Side-chain swaps in a minibinder against D-fructose-6-phosphate amidotransferase

The target, Chloroflexota D-fructose-6-phosphate amidotransferase or possibly one domain of it: MSAYVVANVSINDPESYKSYSSQVPDTIAMYGGKFLVRGGGSKVLEGEWEPARTVIIEFPDMDSLNNWYYSKEYQAIIGIRETAATSNVFVVEGV

The starting binder, 63 residues long: GPESKEEMMRRLKRIMEDPEGEEEARRALEEWMEQVDPEDAEEATEYLDILIHVARQKRRRAQ

In silico complex, binder last:
Amino acid sequence: MSAYVVANVSINDPESYKSYSSQVPDTIAMYGGKFLVRGGGSKVLEGEWEPARTVIIEFPDMDSLNNWYYSKEYQAIIGIRETAATSNVFVVEGV
Amino acid sequence: GPESKEEMMRRLKRIMEDPEGEEEARRALEEWMEQVDPEDAEEATEYLDILIHVARQKRRRAQ
Repeated sequence: MSAYVVANVSINDPESYKSYSSQVPDTIAMYGGKFLVRGGGSKVLEGEWEPARTVIIEFPDMDSLNNWYYSKEYQAIIGIRETAATSNVFVVEGV
Repeated sequence: GPESKEEMMRRLKRIMEDPEGEEEARRALEEWMEQVDPEDAEEATEYLDILIHVARQKRRRAQ
């Protein structure tokens, strides 16, 4: 079962966020991850949502996703995102 | 020769200081990308996406 990280990101400091964002691809690749959505255009169809930068990352399974999230490599950069942006991040299994 | 990646990113930032700059920034990036390698093109594209989202966020919050 594939596993997905879904993030909605309101960027406060674009220069710091760029520093974070440029490092993420290498960290996800180590665990078999790939971007499916990386800041693409979005539109609210229903509900009261603030449109934000959406990121969706696919991993081979939940174990791979968890190994990435808690990895030394990702944890070394997560602080940059937390300072540069306000984010909501959750994980979900696919079909 | 073409602008460096760093020069292009500075130019994109400058263009995006204008609230109406999004189309100009996209055009400038597309023209530049034709002259540079794919890795630089991807990095600059990611940076423009970040700038666009920040600009749109600011407009929504100002209304």

The site on the target includes a largely nonpolar patch around Ile11, Pro14 and Tyr17, the positively charged Arg38 and Arg53, and a loop running from Glu50 to Ala52. The binder meets it mainly through its third helix. Every structure here is computed, and the binding outcomes come from assessing those modelled interfaces, with nothing measured. Each trial makes its swaps in the binder, starting from the best design so far, and is compared with that design.

1. Binder Glu46, in the third helix, hydrogen-bonds to target Ser21 and forms salt bridges with target Arg38 and Arg53. How does Glu46 to Asp look for binding? Prediction: Very promising; binding improves greatly, and the swap is kept. Asp retains those bonds, and binder Glu42 gains a salt bridge to target Arg38. The shorter side chain probably holds the same charge against the arginines with less flexibility and a neater fit.

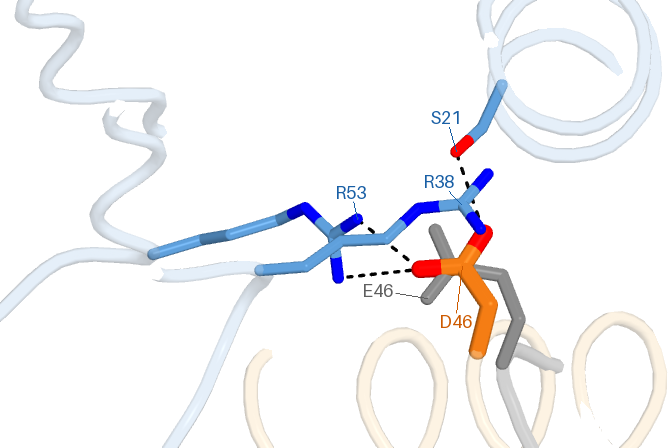
Glu46 to Asp beside target Ser21, Arg38 and Arg53, with the old side chain gray, the new one orange and target residues blue. Here and below, any dashes link polar atoms that lie close in one sampled model; only those that persist from model to model count as bonds in the text.

2. Binder Glu43 rests against target Ser22, a helical turn from where binder Asp46 meets the arginines. Would Glu43 to Ala with Asp46 to Glu leave binding unaffected? Prediction: No, binding drops, and neither swap is kept. Ala43 makes no lasting contact, while Glu46 has the same partners as Asp. Given trial 1, the longer acid is a likely cause, though the part played by Ala43 cannot be separated.

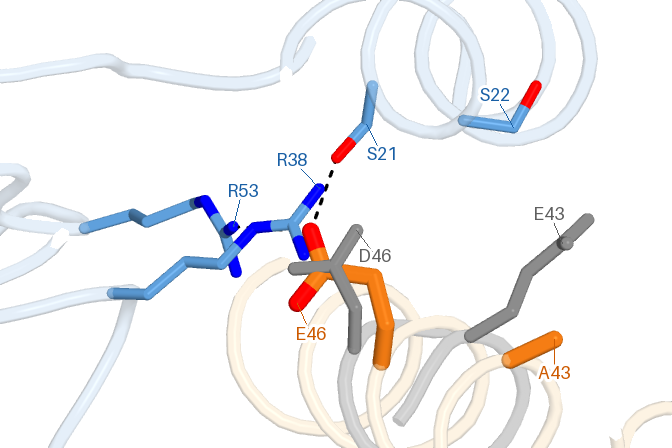
Asp46 to Glu and Glu43 to Ala, with target Ser21, Ser22, Arg38 and Arg53.

3. Binder Met33 lies in the second helix and has no regular contact with the target. Is Met33 to Lys likely to improve, impair or maintain binding? Prediction: It likely maintains binding, and the design keeps Met. Lys does not engage the target either, which may be why the added charge matters so little.

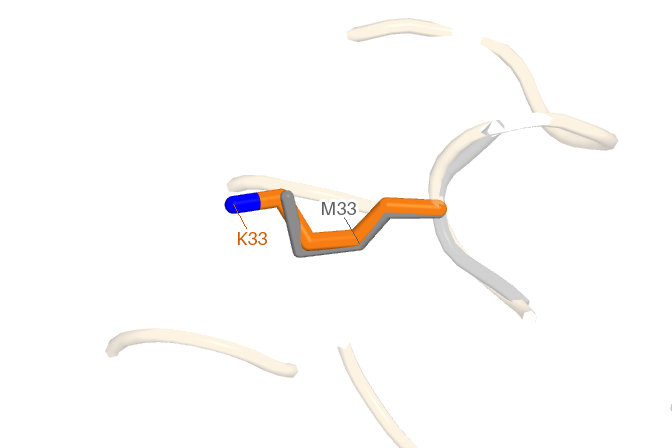
Met33 to Lys, with no target residue near enough to draw.

4. Binder Ile50 nestles among target Ile11, Pro14, Tyr17 and Lys18, while binder Gln57 hydrogen-bonds to target Ser10 and the Ile11 backbone. What is the expected effect of Ile50 to Leu with Gln57 to Val? Prediction: Binding is greatly diminished, and both swaps are dropped. The binder cannot be placed reliably, so its new contacts are unknown. Leu branches differently from Ile, and Val's side chain cannot hydrogen-bond; either change could be responsible.

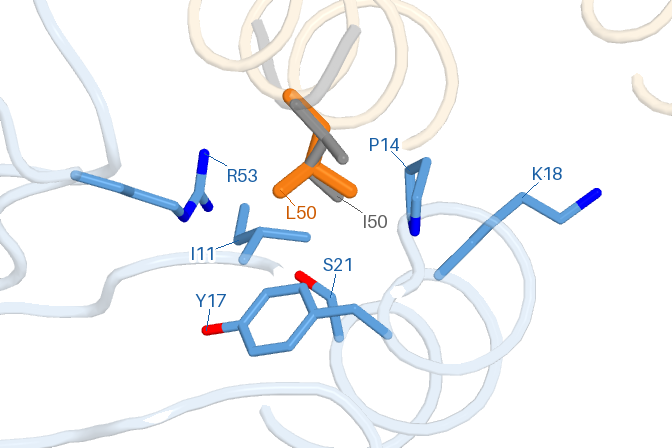
Ile50 to Leu among target residues including Ile11, Pro14, Tyr17 and Lys18.

5. Binder Asp46 pairs with target Arg38 and Arg53, and binder Asp49 grazes those arginines and target Gly39. Would Asp46 to Tyr with Asp49 to Leu make binding worse or better? Prediction: Far worse, so both acids stay. No trustworthy bound arrangement emerges. Putting bulky, neutral groups beside the arginines plausibly removes charge attraction and crowds the site.

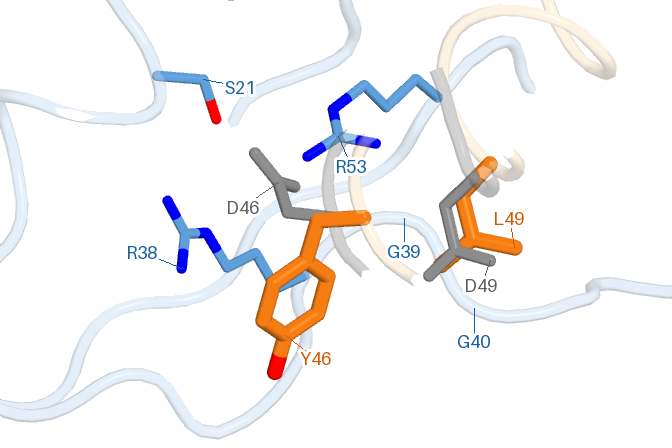
Asp46 to Tyr and Asp49 to Leu, near target Ser21, Arg38, Gly39 and Arg53.

6. Binder Ile50 covers the target's nonpolar patch, whereas its neighbour Leu51 makes no lasting contact. How does Ile50 to Tyr with Leu51 to Tyr look for binding? Prediction: Poor; binding deteriorates sharply, and the pair is discarded. The modelled complex is too uncertain to show contacts. A ring may be too large at position 50, though Tyr51 could also disturb the binder's own fold.

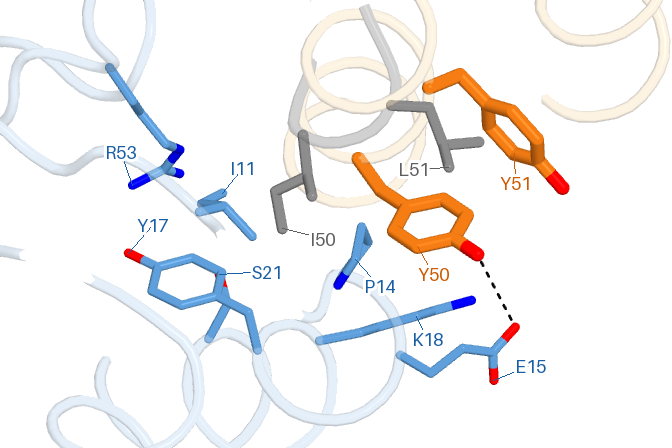
Ile50 to Tyr and Leu51 to Tyr, near target Ile11, Pro14, Glu15, Tyr17 and Lys18.

7. Binder Val54 sits against target Ile11 and Pro14. Is it true that Val54 to Leu would leave binding unaffected? Prediction: No, binding drops steeply, and Val stays. Leu still reaches target Pro14 but loses Ile11. Since both side chains are hydrophobic, shape is the likely explanation: the patch seems to suit compact Val, which branches close to the backbone, better than the longer Leu.

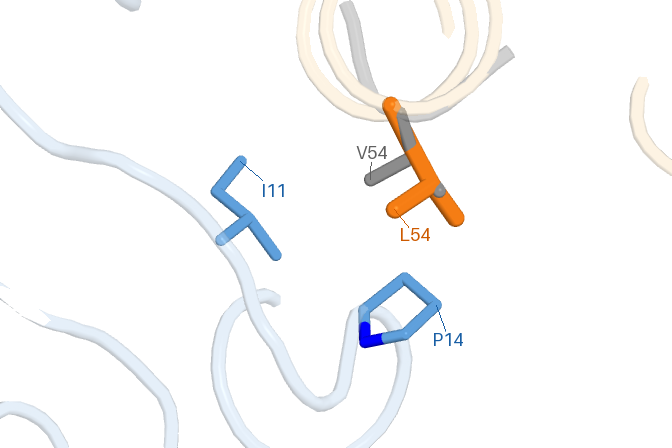
Val54 to Leu beside target Ile11 and Pro14.

8. Binder Met9, in the first helix, brushes target Lys18. Binder Arg60, late in the third, lies against target Pro51 and hydrogen-bonds to its backbone. Does Met9 to Gln with Arg60 to Phe improve, impair or maintain binding? Prediction: It likely improves binding, and both swaps carry forward. Gln9 remains peripheral, while Phe60 lies across target Glu50 and Pro51. Binder His53 gains a hydrogen bond to the target's Ala52 backbone, although binder Gln57 loses its bond to target Ser10 and binder Arg61 its salt bridge to target Glu50. An aromatic ring against proline may outweigh these losses, but neither swap is tested alone.

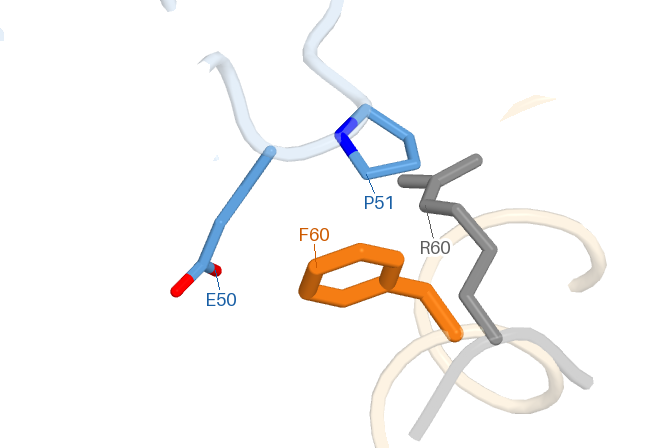
Arg60 to Phe beside target Glu50 and Pro51.

9. Binder Asp49 touches target Gly39. Binder His53 hydrogen-bonds to the target backbone at Gly39, Gly40 and Ala52, and leans on target Arg53. What effect is expected from Asp49 to Ser with His53 to Gln? Prediction: Binding is enhanced, and both are kept. Ser49 stays against target Gly39 and hydrogen-bonds to target Arg53. Binder Gln53 contacts target Ile11, Ala52 and Arg53, and bonds to the target backbone at Pro51 and Arg53. Together, the small hydroxyl and flexible amide may match these polar groups better.

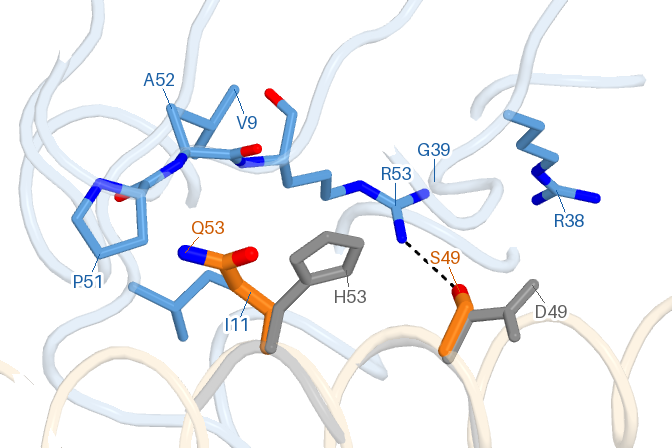
His53 to Gln and Asp49 to Ser, near target Ile11, Gly39, Pro51, Ala52 and Arg53.

10. Binder Glu43 touches target Ser22. Hypothetically, would Glu43 to Asp make binding worse or better? Prediction: Neither to any clear degree, so Glu remains. The shorter Asp only skims target Ser22, suggesting that this contact contributes little.

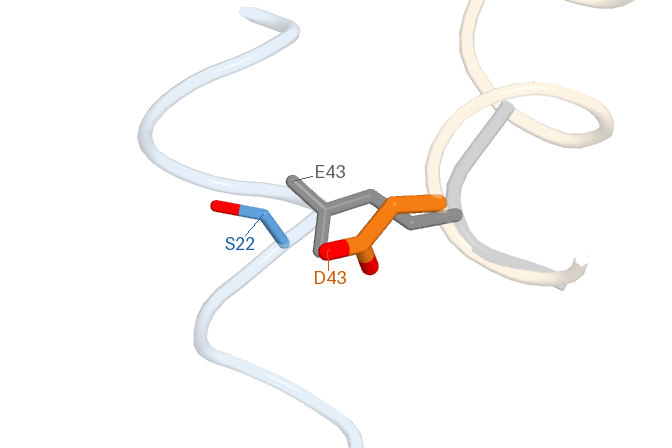
Glu43 to Asp beside target Ser22.

11. Binder Gln9 grazes target Lys18, while binder Gln57 lies along target Ser10 and Ile11 and bonds to the latter's backbone. How does Gln9 to Asp with Gln57 to Ala look? Prediction: Poor; binding deteriorates, and neither is kept. Asp9 forms a salt bridge with target Lys18, but the like-charged binder Lys5 now sits near that lysine too. Ala57 only brushes target Pro51, binder Gln53 loses its bonds to the target backbone, and binder Glu43 leaves target Ser22. The new salt bridge apparently cannot offset these changes.

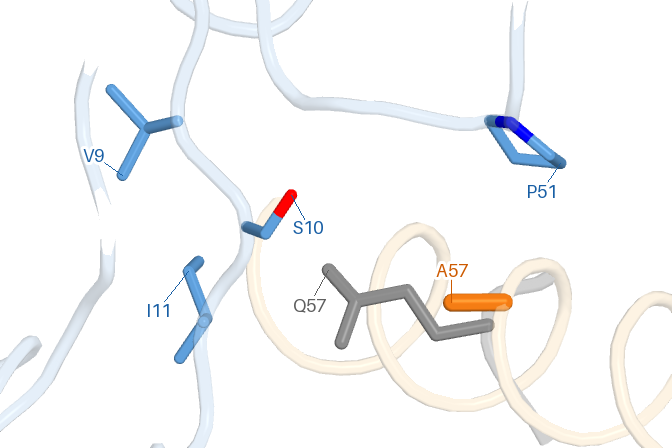
Gln57 to Ala, with target Val9, Ser10, Ile11 and Pro51.

12. Binder Arg56 touches target Pro51 and bonds to the Ala52 backbone, while binder Phe60 covers target Glu50 and Pro51. Would Arg56 to Trp with Phe60 to Thr leave binding unaffected? Prediction: No, binding falls a long way, and both are dropped. Each new residue reaches target Pro51, but the Ala52 bond and Glu50 contact disappear, as does binder Gln53's bond to the Pro51 backbone. Merely touching this loop seems insufficient.

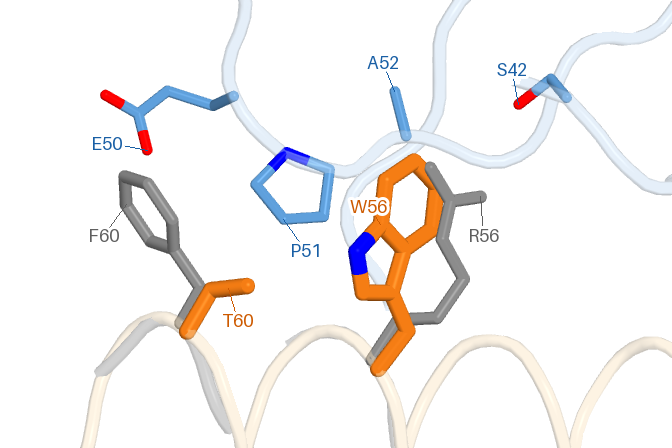
Arg56 to Trp and Phe60 to Thr, with target Ser42, Glu50, Pro51 and Ala52.

13. Binder Asp37, in a loop, has no stable target contact, and binder Arg61 just reaches target Ser10. Does Asp37 to Ser with Arg61 to Lys improve, impair or maintain binding? Prediction: It likely maintains binding, and the best design so far stands. Neither new residue engages the target, consistent with both positions lying outside the working interface.

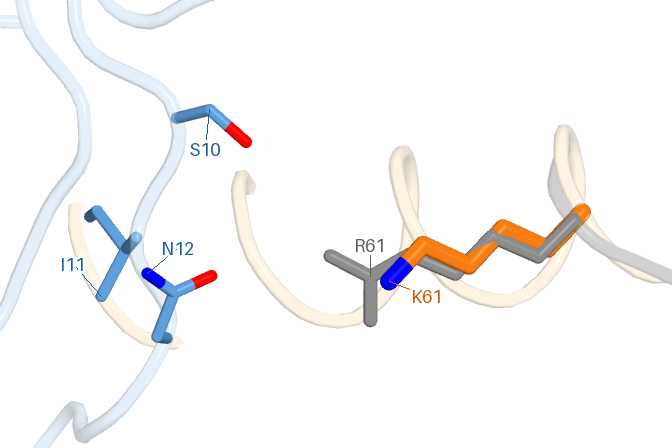
Arg61 to Lys, with target Ser10, Ile11 and Asn12.

14. Binder Lys13, in the first helix, skims target Glu15, and binder Asp46 bonds with target Ser21, Arg38 and Arg53. What is the expected effect of Lys13 to Tyr with Asp46 to Gln? Prediction: Binding is greatly diminished, and neither is kept. Tyr13 stays marginal. Gln46 touches target Arg38 and hydrogen-bonds to target Arg53, but the salt bridges and Ser21 bond vanish, and binder Glu43 leaves target Ser22. Losing the short acid is the likelier cause, though it is not isolated.

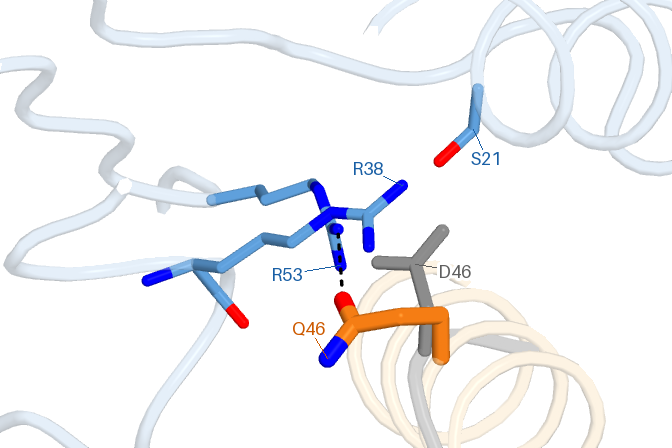
Asp46 to Gln beside target Ser21, Arg38 and Arg53.

15. Binder Gln53 touches target Ile11 and bonds to the target backbone at Pro51 and Arg53, while binder Arg61 grazes target Ser10. Would Gln53 to Tyr with Arg61 to Val make binding worse or better? Prediction: Much worse, so the pair is discarded. Tyr53 bonds instead to target Ser42 and the Gly40 backbone, giving up Ile11. Val61 makes no lasting contact, and binder Arg56 no longer rests on target Pro51. The large ring may shift the helix against the loop.

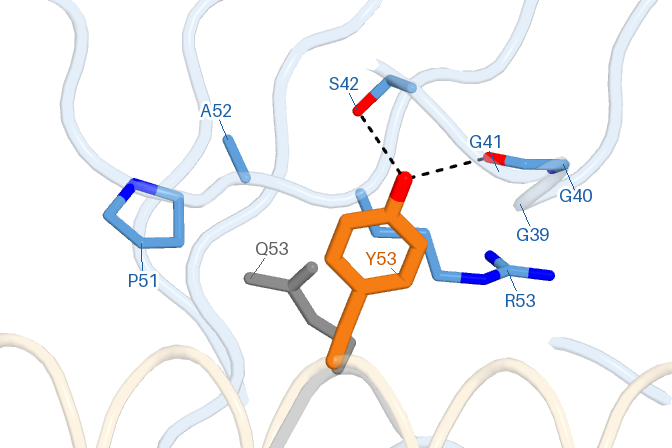
Gln53 to Tyr, near target Gly39, Gly40, Ser42, Ala52 and Arg53.

16. Binder Gln9 brushes target Lys18, and binder Phe60 lies over target Glu50 and Pro51. How does Gln9 to Leu with Phe60 to Arg look for binding? Prediction: Poor; binding deteriorates sharply, and neither is kept. Leu9 settles against target Lys18, and Arg60 forms a salt bridge with target Glu50. However, binder positions 56 and 60 no longer rest on target Pro51, and binder Gln53 loses its bonds to the target backbone. A close fit around the proline seems worth more than the added charge pair.

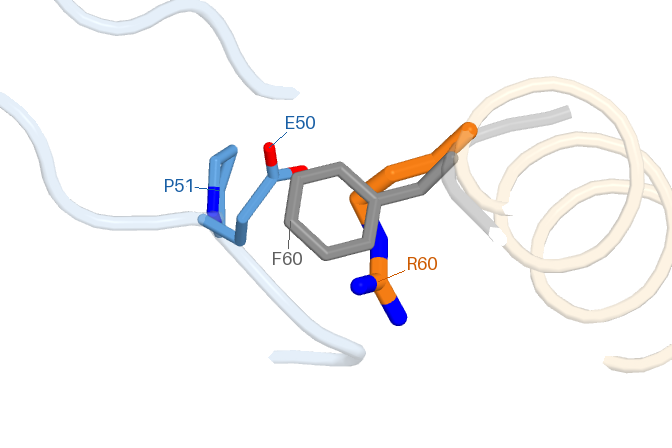
Phe60 to Arg beside target Glu50 and Pro51.

17. Binder Asp46 engages target Ser21 and the arginines, and binder Gln57 contacts target Ser10 and Ile11. Would Asp46 to Glu with Gln57 to Glu leave binding unaffected? Prediction: No, binding drops greatly, and both are set aside. Glu46 keeps the same partners, and Glu57 bonds to target Ser10 and the Ile11 backbone. Yet binder Gln53 loses its bonds to the target backbone, and binder Glu43 leaves target Ser22. Trial 1 points to the longer acid at position 46, though the new charge at 57 may contribute.

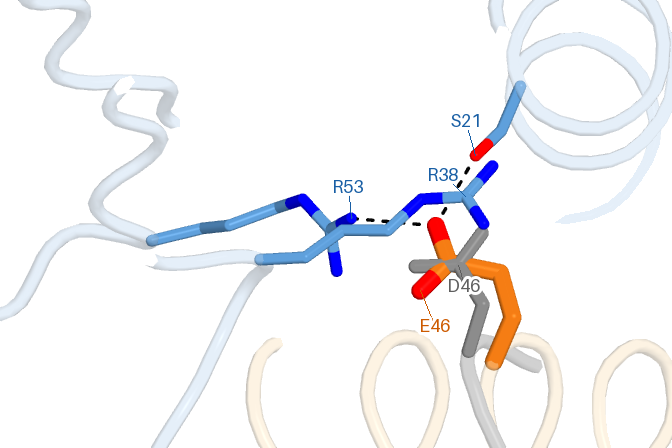
Asp46 to Glu beside target Ser21, Arg38 and Arg53.

The best design overall comes from trial 9 and combines Met9 to Gln, Glu46 to Asp, Asp49 to Ser, His53 to Gln and Arg60 to Phe. It is predicted to bind far better than the starting binder, with a confidently modelled interface.

The final sequence: GPESKEEMQRRLKRIMEDPEGEEEARRALEEWMEQVDPEDAEEATDYLSILIQVARQKRFRAQ

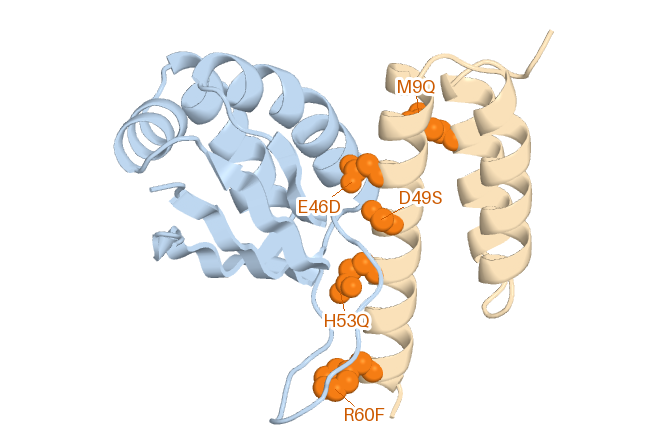
The whole final complex, with the target pale blue, the binder pale orange and side chains that differ from the start as orange spheres.

The predictions favor an interface carried by the binder's third helix. The clearest evidence, from single swaps, supports a short acid at binder position 46, facing target Ser21, Arg38 and Arg53, and compact Val at 54 against target Ile11 and Pro14. Paired swaps suggest Ile at binder position 50 for the same nonpolar patch, small polar Ser at 49, and an aromatic ring at 60 over target Pro51. They also favor binder Gln53, Arg56 and Gln57, whose side chains can hydrogen-bond to exposed target backbone. Binder positions 33, 37 and 61 tolerate the swaps in trials 3 and 13, and position 43 accepts either acid.

The predictions argue against lengthening or neutralizing binder Asp46, enlarging or reshaping the residues on the nonpolar patch, and trading backbone hydrogen bonds for salt bridges at the rim. Even a swap that preserves charge or hydrophobicity can greatly change predicted binding here, so side-chain length and shape deserve as much care as chemistry.